Student: The face to be covered here is mostly β-strand: greasy side chains and tyrosines, with acidic and basic groups set among them. A binder has to bury the grease without stranding the charges. The target is a CHRD domain-containing protein from Gemmatimonadota, and the binder is a 93-residue minibinder.
Target sequence: MTLSRRSARAAGTLLLLASASLTACDDETTAPAPERYVLALTGAAERPNAVVTNASGSAVLTVLGKDSIEYLMYVANGDSITASHIHAADANSSGPIMVFTFGGPVIGRVDGVFRYGYITRGGTFSGAFTFDSVLTRMRAGTAYLNVHSRKYAPGELRGQIVR
Starting binder, the first reference: MARERISKEEFKKMKGFPEYVKKRAEKRGEPPLVAFPDSSPPPPAGPKPKDYVDRMIELVEALIEYNEAAGFPPNPSLENFLDDLLEYREKIR

Backbone model:
């Protein structure tokens, strides 16, 4: 019998599960919490100039061991999406591409899950960047994820990668 | 209210979740915009195919919870994708 722990999306919170807390209250402490970044993707976050757009998005990135970053992205009201990347910069500036999360071809409309993928140590990185560069900057808050479109080639939707 | 089903015959022809979710989107009249890493397998010594579906379920649920907490409107496409993942997981048990 496979009991789905994902049923919380539909029914209201099952507070009864929390009230059954007796004995091994350490189940979660024996499995480390995943290193996970959840972020909004907005036009307002783009630099040097914010972008006014009806599009929006969100992303989750999870560091898996020492060798990969798993990510899932969605976009609402996206139009003519050309690429998405992780860039090197603090929240107040723009910077170079470190790694692609989507390289095309152009997608005319996006209204839902846009991308699921992995960044791996053996993967391809821009310039002199490496997997360790990306991971270090994510942990330091000096990396951002963005989505580029035909209308906004420098980027339309952005989120700083912070916890 | 019942989701349109993919036949047993159609399902057997599919090569994993990417084809499944593309077909589900087509049956809903949605654009097939879920882009998967078609050349990027799960990491070596990483999760089995069933396990990475469970991981995607976790990620999608985290996004839904985040959107609700942040006050963003519900996204039906994200909910439909979660349903596709849950159905697919049941089919590959």
């Amino acid at each position: 019998m496979t009991l789905s722990r994902r049923s919380a999306r539909a029914a209201g919170t099952l507070l009864l599960l929390a009230s059954a807390s007796l004995t091994a209250c350490d189940d979660e402490t024996t499995a480390p919490a995943p290193e996970r970044y959840v972020l909004a993707l907005t036009g307002a976050a783009e630099r040097p100039n914010a972008v006014v757009t009806n599009a929006s998005g969100s992303a989750v990135l999870t560091v898996l061991g020492k060798d990969s970053i798993e990510y899932l992205m969605y976009v609402a009201n996206g139009d003519s999406i050309t690429a998405s990347h992780i860039h090197a910069a603090d929240a107040n500036s723009s910077g170079p591409i470190m790694v692609f999360t989507f390289g095309g071809p152009v997608i005319g409309r996006v209204d839902g899950v846009f991308r699921y993928g992995y960044i791996t140590r053996g993967g391809t990185f821009s310039g002199a960047f490496t997997f360790d560069s990306v991971l270090t900057r994510m942990r330091a808050g000096t990396a951002y994820l963005n989505v580029h479109s035909r209308k906004y080639a420098p980027g339309e939707l952005r989120g700083q990668i912070v916890r | 209210m019942a989701r349109e089903r993919i036949s047993k015959e159609e399902f057997k022809k599919m090569k994993g979740f990417p084809e499944y979710v593309k077909k589900r989107a087509e049956k809903r009249g949605e654009p097939p915009l879920v882009a998967f890493p078609d050349s990027s397998p799960p990491p070596p010594a990483g999760p089995k195919p069933k396990d990475y579906v469970d991981r995607m379920i976790e990620l999608v649920e985290a996004l839904i919870e985040y959107n609700e907490a942040a006050g963003f409107p519900p996204n039906p496409s994200l909910e439909n994708f979660l349903d596709d993942l849950l159905e697919y997981r049941e089919k590959i048990r």

Tutor: On the target, Val38, Leu39, Ala40, Val60, Leu72 and Val113 supply the grease, Tyr74, Tyr116 and Tyr118 the aromatic surface, and Arg36, Glu70 and Arg115 the charge. Keep in mind that every structure and every effect on binding discussed here is a plausible guess by a prediction model, and none of it has been measured.

Student: Start with binder position 56, in helix 4. Does M56Y make this a better binder?

Tutor: No, a worse one, by prediction. Met56 packs against the target's Tyr116. With Tyr56 the model finds no placement it trusts, so the new contacts can't be read. Perhaps the stiffer, bulkier ring fits less easily than methionine's flexible chain. The reference stays as it was.

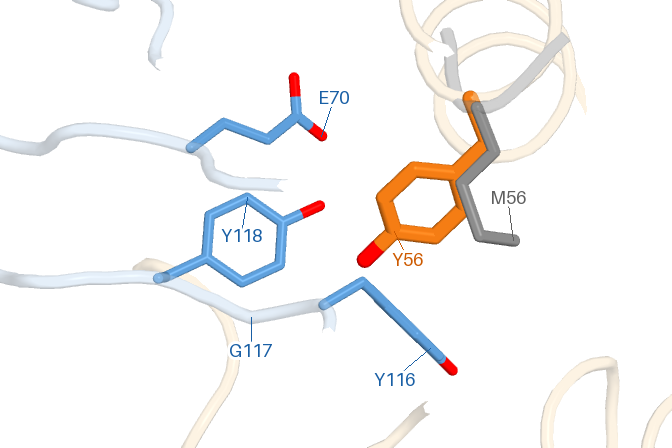
Close-up of M56Y, old side chain gray and new one orange, with target residues Glu70, Tyr116, Gly117 and Tyr118 in blue. Dashes in these pictures mark polar contacts in a single prediction; the text goes by what most predictions agree on, which may be fewer bonds.

Student: If you have time, could you check whether a candidate with F36E in helix 3, D54L in helix 4 and L82N in helix 5 gives the target a stronger partner than the reference?

Tutor: No, a weaker one is predicted. Phe36 packs on the target's Tyr116, and its backbone hydrogen-bonds to Arg115. Asp54 and Leu82 have no steady contact with the target. The variant's pose isn't reliable, so the loss can't be assigned to one edit, though swapping an aromatic ring for a charged chain probably costs packing on Tyr116. None of the three is kept.

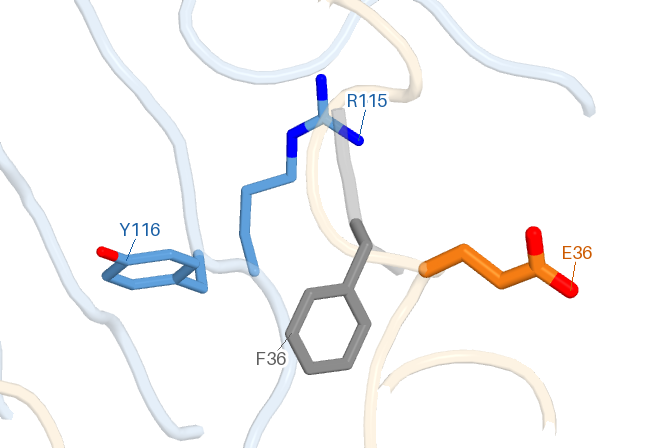
Close-up of F36E, the variant laid onto the earlier design's pose, with target residues Arg115 and Tyr116.

Student: Is the variant with P32N in helix 3 and E79Y in helix 5 predicted to bind the target weaker than the reference, or stronger?

Tutor: Stronger, most likely, and by a large margin in the predictions. Yet neither position has a steady target contact before or after. The whole pose shifts, but the contacts don't say why that helps, or which substitution matters. Asn32 and Tyr79 both join the reference.

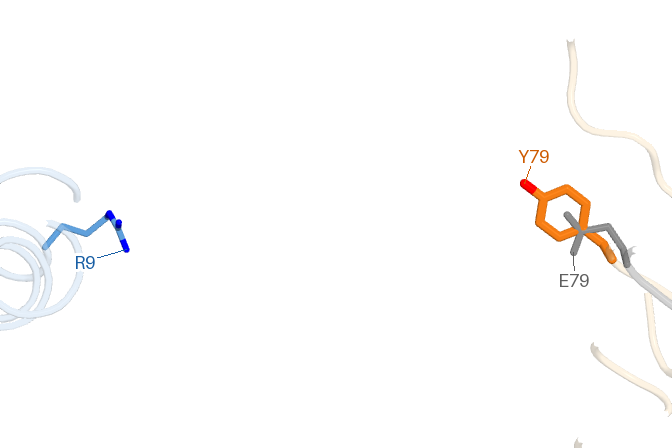
Close-up of E79Y, with target residue Arg9.

Student: Leucine 59 is in helix 4. Does L59A make this a better binder?

Tutor: No, it's predicted to be a far worse one. Leu59 packs on the target's Val60, Glu70, Leu72 and Tyr116; Ala59 keeps only Val60. Binder Pro44 and Arg55 both pick up contact with Tyr118, and Arg55 also reaches Leu64, but that doesn't make up the loss. The likely reason is size: alanine is too short to fill the space. Leu59 stays.

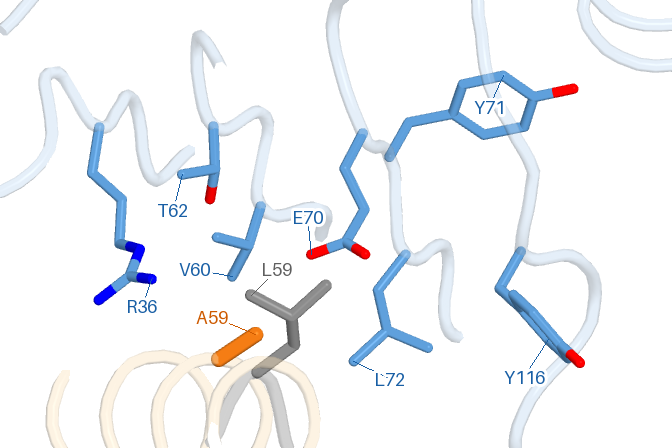
Close-up of L59A, with target residues Arg36, Val60, Thr62, Glu70, Tyr71, Leu72 and Tyr116.

Student: One turn earlier in that helix, could you check whether R55Y gives the target a stronger partner than the reference?

Tutor: No, a much weaker one, as modelled. Arg55 forms a salt bridge with the target's Glu70 and packs on it, although it also sits near the like-charged Arg36. Tyr55 has no dependable placement. Tyrosine carries no positive charge to pair with Glu70, which probably matters more than easing the crowding with Arg36. Arg55 stays.

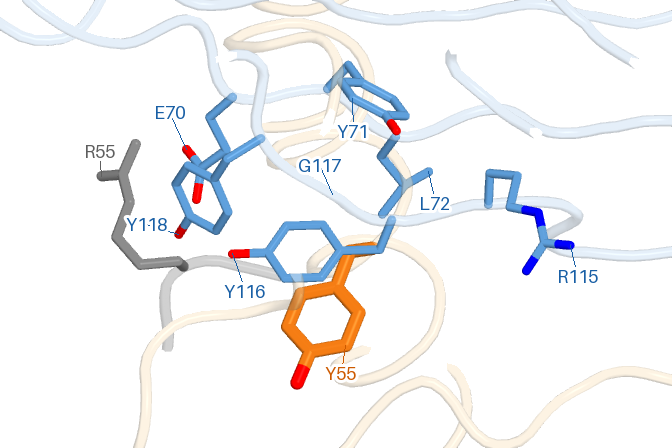
Close-up of R55Y, the variant laid onto the earlier design's pose, with target residues Glu70, Tyr71, Leu72, Arg115, Tyr116, Gly117 and Tyr118.

Student: Is the variant with S39N in helix 3, P43A in the following loop and M56I in helix 4 predicted to bind weaker than the reference, or stronger?

Tutor: Weaker, most likely. Ser39 only grazes the target's Phe102, and Asn39 loses even that. Pro43 packs on Tyr118, while Ala43 doesn't reach it. Met56 touches Leu72 and Tyr116; Ile56 keeps just Tyr116. Arg55 also stops packing on Glu70. Lost greasy contact is a fair guess at the cause, but the three edits can't be separated. All are dropped.

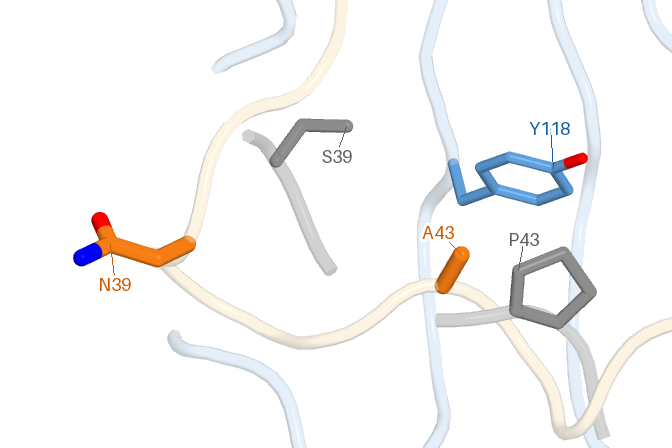
Close-up of S39N and P43A, the old binder laid onto the new pose, with target residue Tyr118.

Student: Does combining P31G and V34F in helix 3 with L63I in helix 4 make this a better binder?

Tutor: No, it's predicted to be about the same. Gly31 gives up proline's packing on the target's Arg109. Phe34 packs on Val113, where Val34 had only brushed Phe114. Ile63 keeps Ser58, Ala59 and Val60 but loses Leu72. Gains and losses may simply cancel. The reference is unchanged.

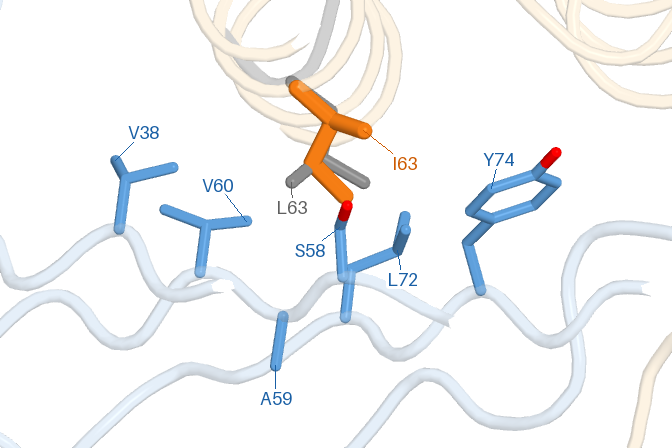
Close-up of L63I, with target residues Val38, Ser58, Ala59, Val60, Leu72 and Tyr74.

Student: Could you check whether P41T, in the loop before helix 4, gives the target a stronger partner than the reference?

Tutor: No, a weaker one is expected. Pro41 makes only slight contact with the target's Thr120, and Thr41 makes none. The pose shifts, Pro44 gains packing on Tyr118, and the side chain of Ser77 gains a hydrogen bond to the backbone of Asp111. Those look like improvements, so the contacts don't explain the result. Pro41 stays.

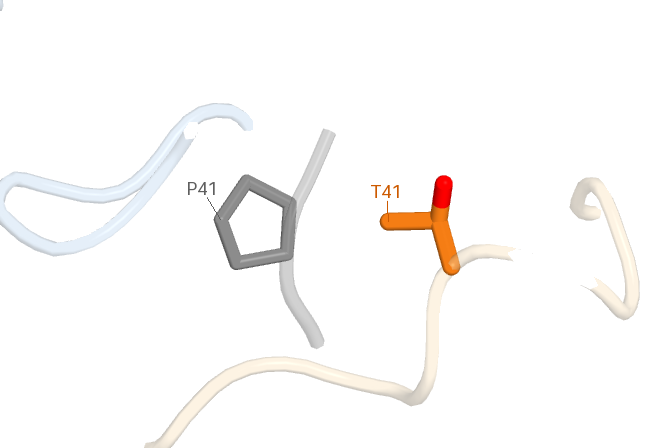
Close-up of P41T, the old binder laid onto the new pose, with no target residue near enough to be drawn.

Student: Is the Y66V variant, changed near the end of helix 4, predicted to bind weaker than the reference, or stronger?

Tutor: Stronger, most likely. Tyr66 packs on the target's Val38, Leu39 and Ala40 and hydrogen-bonds to the backbone of Ala40. Val66 loses that bond but keeps all three packing contacts. As the pose shifts, Asn67 gains a hydrogen bond to Ser58 and Leu63 reaches Tyr74, while Tyr52 leaves Tyr116. A small, greasy side chain probably suits this aliphatic patch. Val66 is carried forward.

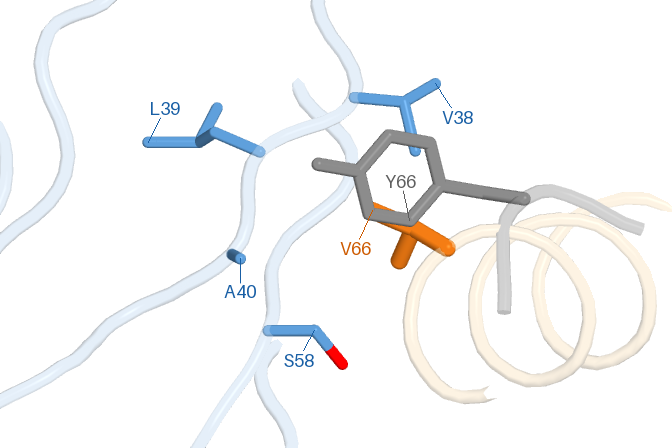
Close-up of Y66V, with target residues Val38, Leu39, Ala40 and Ser58.

Student: In the loop after helix 4, does F72M make this a better binder?

Tutor: No, a worse one, by prediction. Phe72 packs on the target's Ala40, Thr42 and Ser56. Met72 holds Ala40 and Ser56 and trades Thr42 for Gly57. That's nearly an even exchange, so the contacts alone don't account for the drop. Phe72 stays.

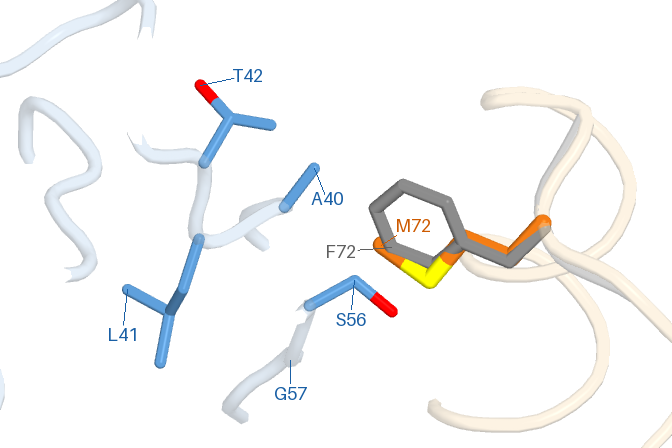
Close-up of F72M, with target residues Ala40, Leu41, Thr42, Ser56 and Gly57.

Student: Could you check whether E30D in a loop, P37L in helix 3 and L59I in helix 4 together give the target a stronger partner than the reference?

Tutor: Yes, a stronger partner, as predicted. Position 30 touches nothing on the target either way. Leu37 loses proline's packing on Tyr116. Ile59 keeps Val60 and Leu72 but gives up Glu70 and Tyr116. Meanwhile the side chain of Asn32 gains a hydrogen bond to the backbone of Asp111, and Arg55 is no longer crowded by Arg36. Those changes may help, but no single edit can take the credit. Asp30, Leu37 and Ile59 all enter the reference.

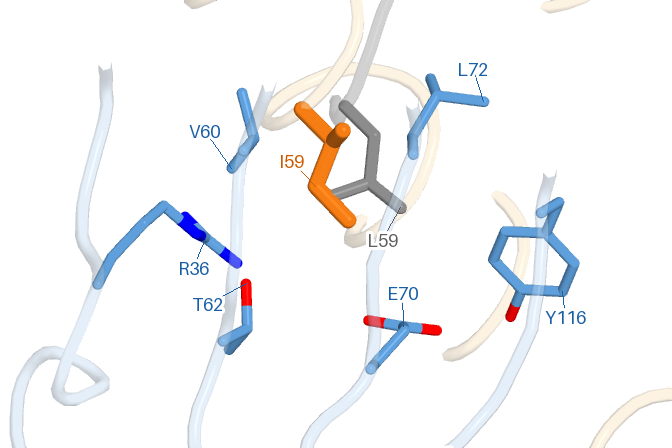
Close-up of L59I, with target residues Arg36, Val60, Thr62, Glu70, Leu72 and Tyr116.

Student: Is the variant with P43N, E58T in helix 4 and F72V predicted to bind weaker than the reference, or stronger?

Tutor: Probably neither; the prediction is roughly equal. Glu58 has a salt bridge with the target's Arg36, which uncharged Thr58 barely touches. Val72 keeps only a faint contact with Ser56. Position 43 stays marginal, near Tyr118. In return, Pro74 and the backbone of Asn75 gain contact with Tyr74, which may offset the losses. None of the three is adopted.

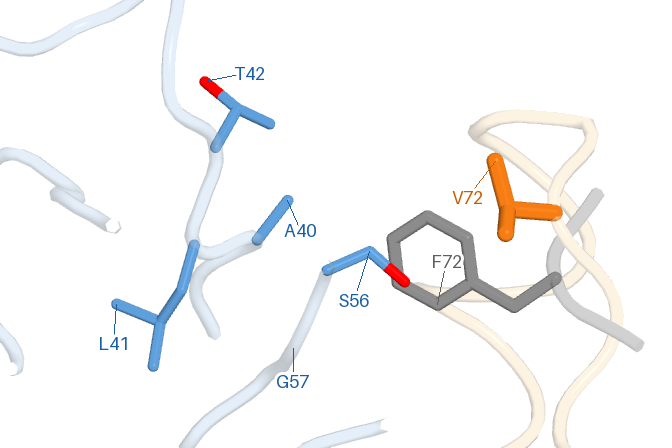
Close-up of F72V, with target residues Ala40, Leu41, Thr42, Ser56 and Gly57.

Student: Does pairing K48H, in the loop before helix 4, with Y52F in that helix make this a better binder?

Tutor: No, it's no different, as far as the predictions show. Position 48 has no steady target contact either way. Tyr52 and Phe52 both pack on the target's Tyr116, so the ring probably matters more than its hydroxyl. Pro41 does lose its packing on Tyr116. The reference keeps Lys48 and Tyr52.

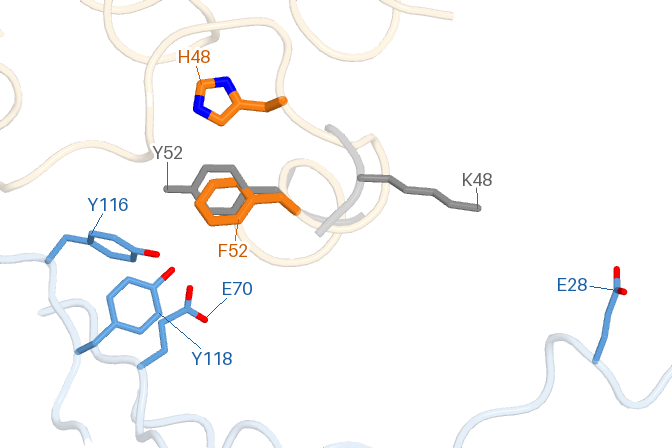
Close-up of K48H and Y52F, with target residues Glu28, Glu70, Tyr116 and Tyr118.

Student: Could you check whether K48V, R55L and F81A, the last in helix 5, give the target a stronger partner than the reference?

Tutor: No, a far weaker one is predicted. Arg55 packs on the target's Leu64 and Glu70 and has its salt bridge with Glu70; Phe81 packs on Val113. The variant's pose can't be trusted. Leucine can't replace arginine's charge, and alanine is much smaller than phenylalanine, so either could hurt, and the trio doesn't tell them apart. All three are rejected.

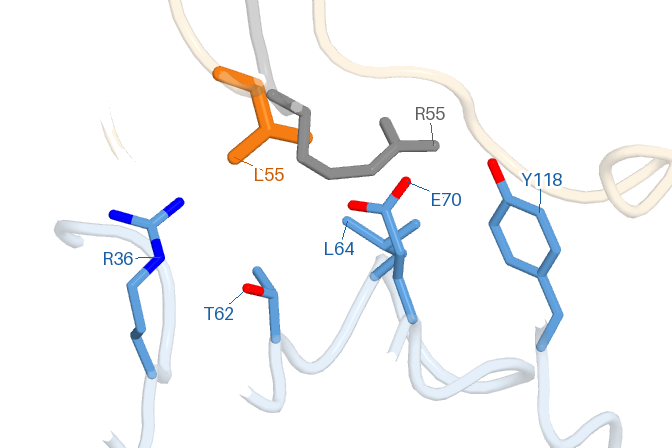
Close-up of R55L, with target residues Arg36, Thr62, Leu64, Glu70 and Tyr118.

Student: Is the variant with F36H, M56I and L63W predicted to bind weaker than the reference, or stronger?

Tutor: Weaker, most likely, and by a wide margin. Phe36 now packs on the target's Leu72, Val113, Phe114, Arg115 and Tyr116; Met56 on Tyr116; Leu63 on Ser58, Ala59, Val60, Leu72 and Tyr74. No replacement is placed with confidence. Changing three packing residues at once probably disrupts the greasy core, but the shares can't be divided. The reference stands.

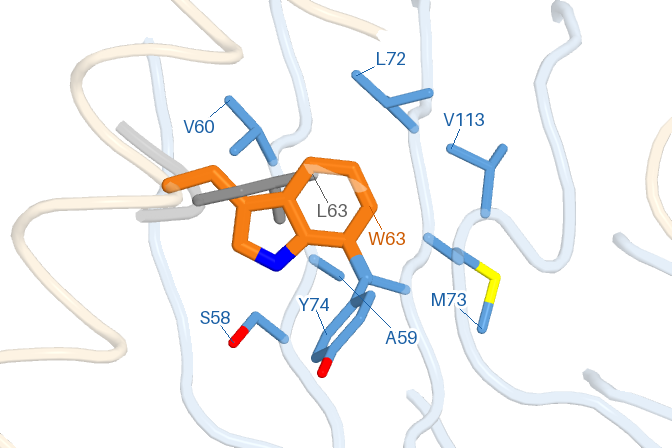
Close-up of L63W, with target residues Ser58, Ala59, Val60, Leu72, Met73, Tyr74 and Val113.

Student: Then a single change at one of those spots: does F36Y make this a better binder?

Tutor: No, a worse one, in the model's estimate. Tyr36 still packs on Leu72, Val113 and Tyr116 but drops Phe114 and Arg115. Asn32 also loses a hydrogen bond to the backbone of Val113, and Val66 loses Leu39. The added polar hydroxyl is probably unwelcome among greasy neighbors. Phe36 stays.

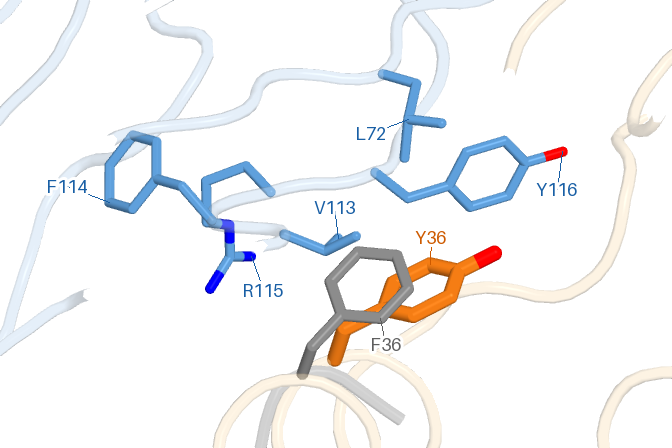
Close-up of F36Y, with target residues Leu72, Val113, Phe114, Arg115 and Tyr116.

Student: Could you check whether E19D in helix 2, S40F in the loop after helix 3 and P47Q further along that loop give the target a stronger partner than the reference?

Tutor: Yes, a stronger partner, by prediction. Ser40 barely meets the target's Tyr116, whereas Phe40 packs on it. Gln47 gains a faint touch on Tyr118, and position 19 has no steady contact either way. Aromatic packing by Phe40 is the likeliest help, though the three were not tested apart. Asp19, Phe40 and Gln47 are all kept.

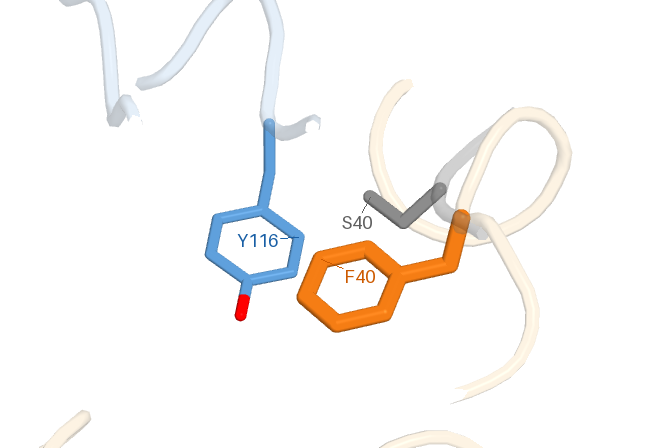
Close-up of S40F, with target residue Tyr116.

Student: So which design ends up best overall?

Tutor: This last one, predicted to be far better than the start, with a confidently modelled interface.
Final binder: MARERISKEEFKKMKGFPDYVKKRAEKRGDPNLVAFLDSFPPPPAGQKPKDYVDRMIEIVEALIEVNEAAGFPPNPSLYNFLDDLLEYREKIR

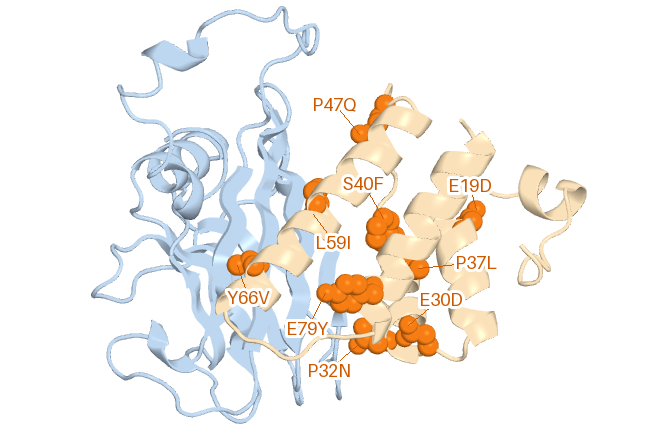
The whole final complex, target pale blue and binder pale orange, with side chains that differ from the start as orange spheres.

Student: What does this target want from a binder, then?

Tutor: The predictions favor a greasy helix 4 with one well-placed positive charge. Position 55 wants arginine, facing Glu70: tyrosine alone was far worse, and leucine failed within a group. Position 59 wants a mid-sized aliphatic. Alanine is too small, while isoleucine sits in a winning group. At 66, valine beats tyrosine against Val38, Leu39 and Ala40. Leucine serves at 63, and isoleucine seems tolerable there.

Around Tyr116, position 36 wants phenylalanine, since even tyrosine was worse. Methionine is the safest choice at 56; tyrosine lost alone, and isoleucine appeared only in losing groups. An aromatic suits 52, and probably 40. Asn32 may help through the backbone of Asp111 and Val113, but it arrived alongside another edit.

Student: And what should I avoid?

Tutor: The predictions argue against removing the charge at 55, shrinking 59, or putting polar groups at 36. Be less sure about 72, where methionine lost but valine passed within a neutral group, and about Glu58, whose salt bridge with Arg36 went in that same group at no clear cost. And don't judge by contacts alone: the large predicted gain with P32N and E79Y came with no steady contact at either position.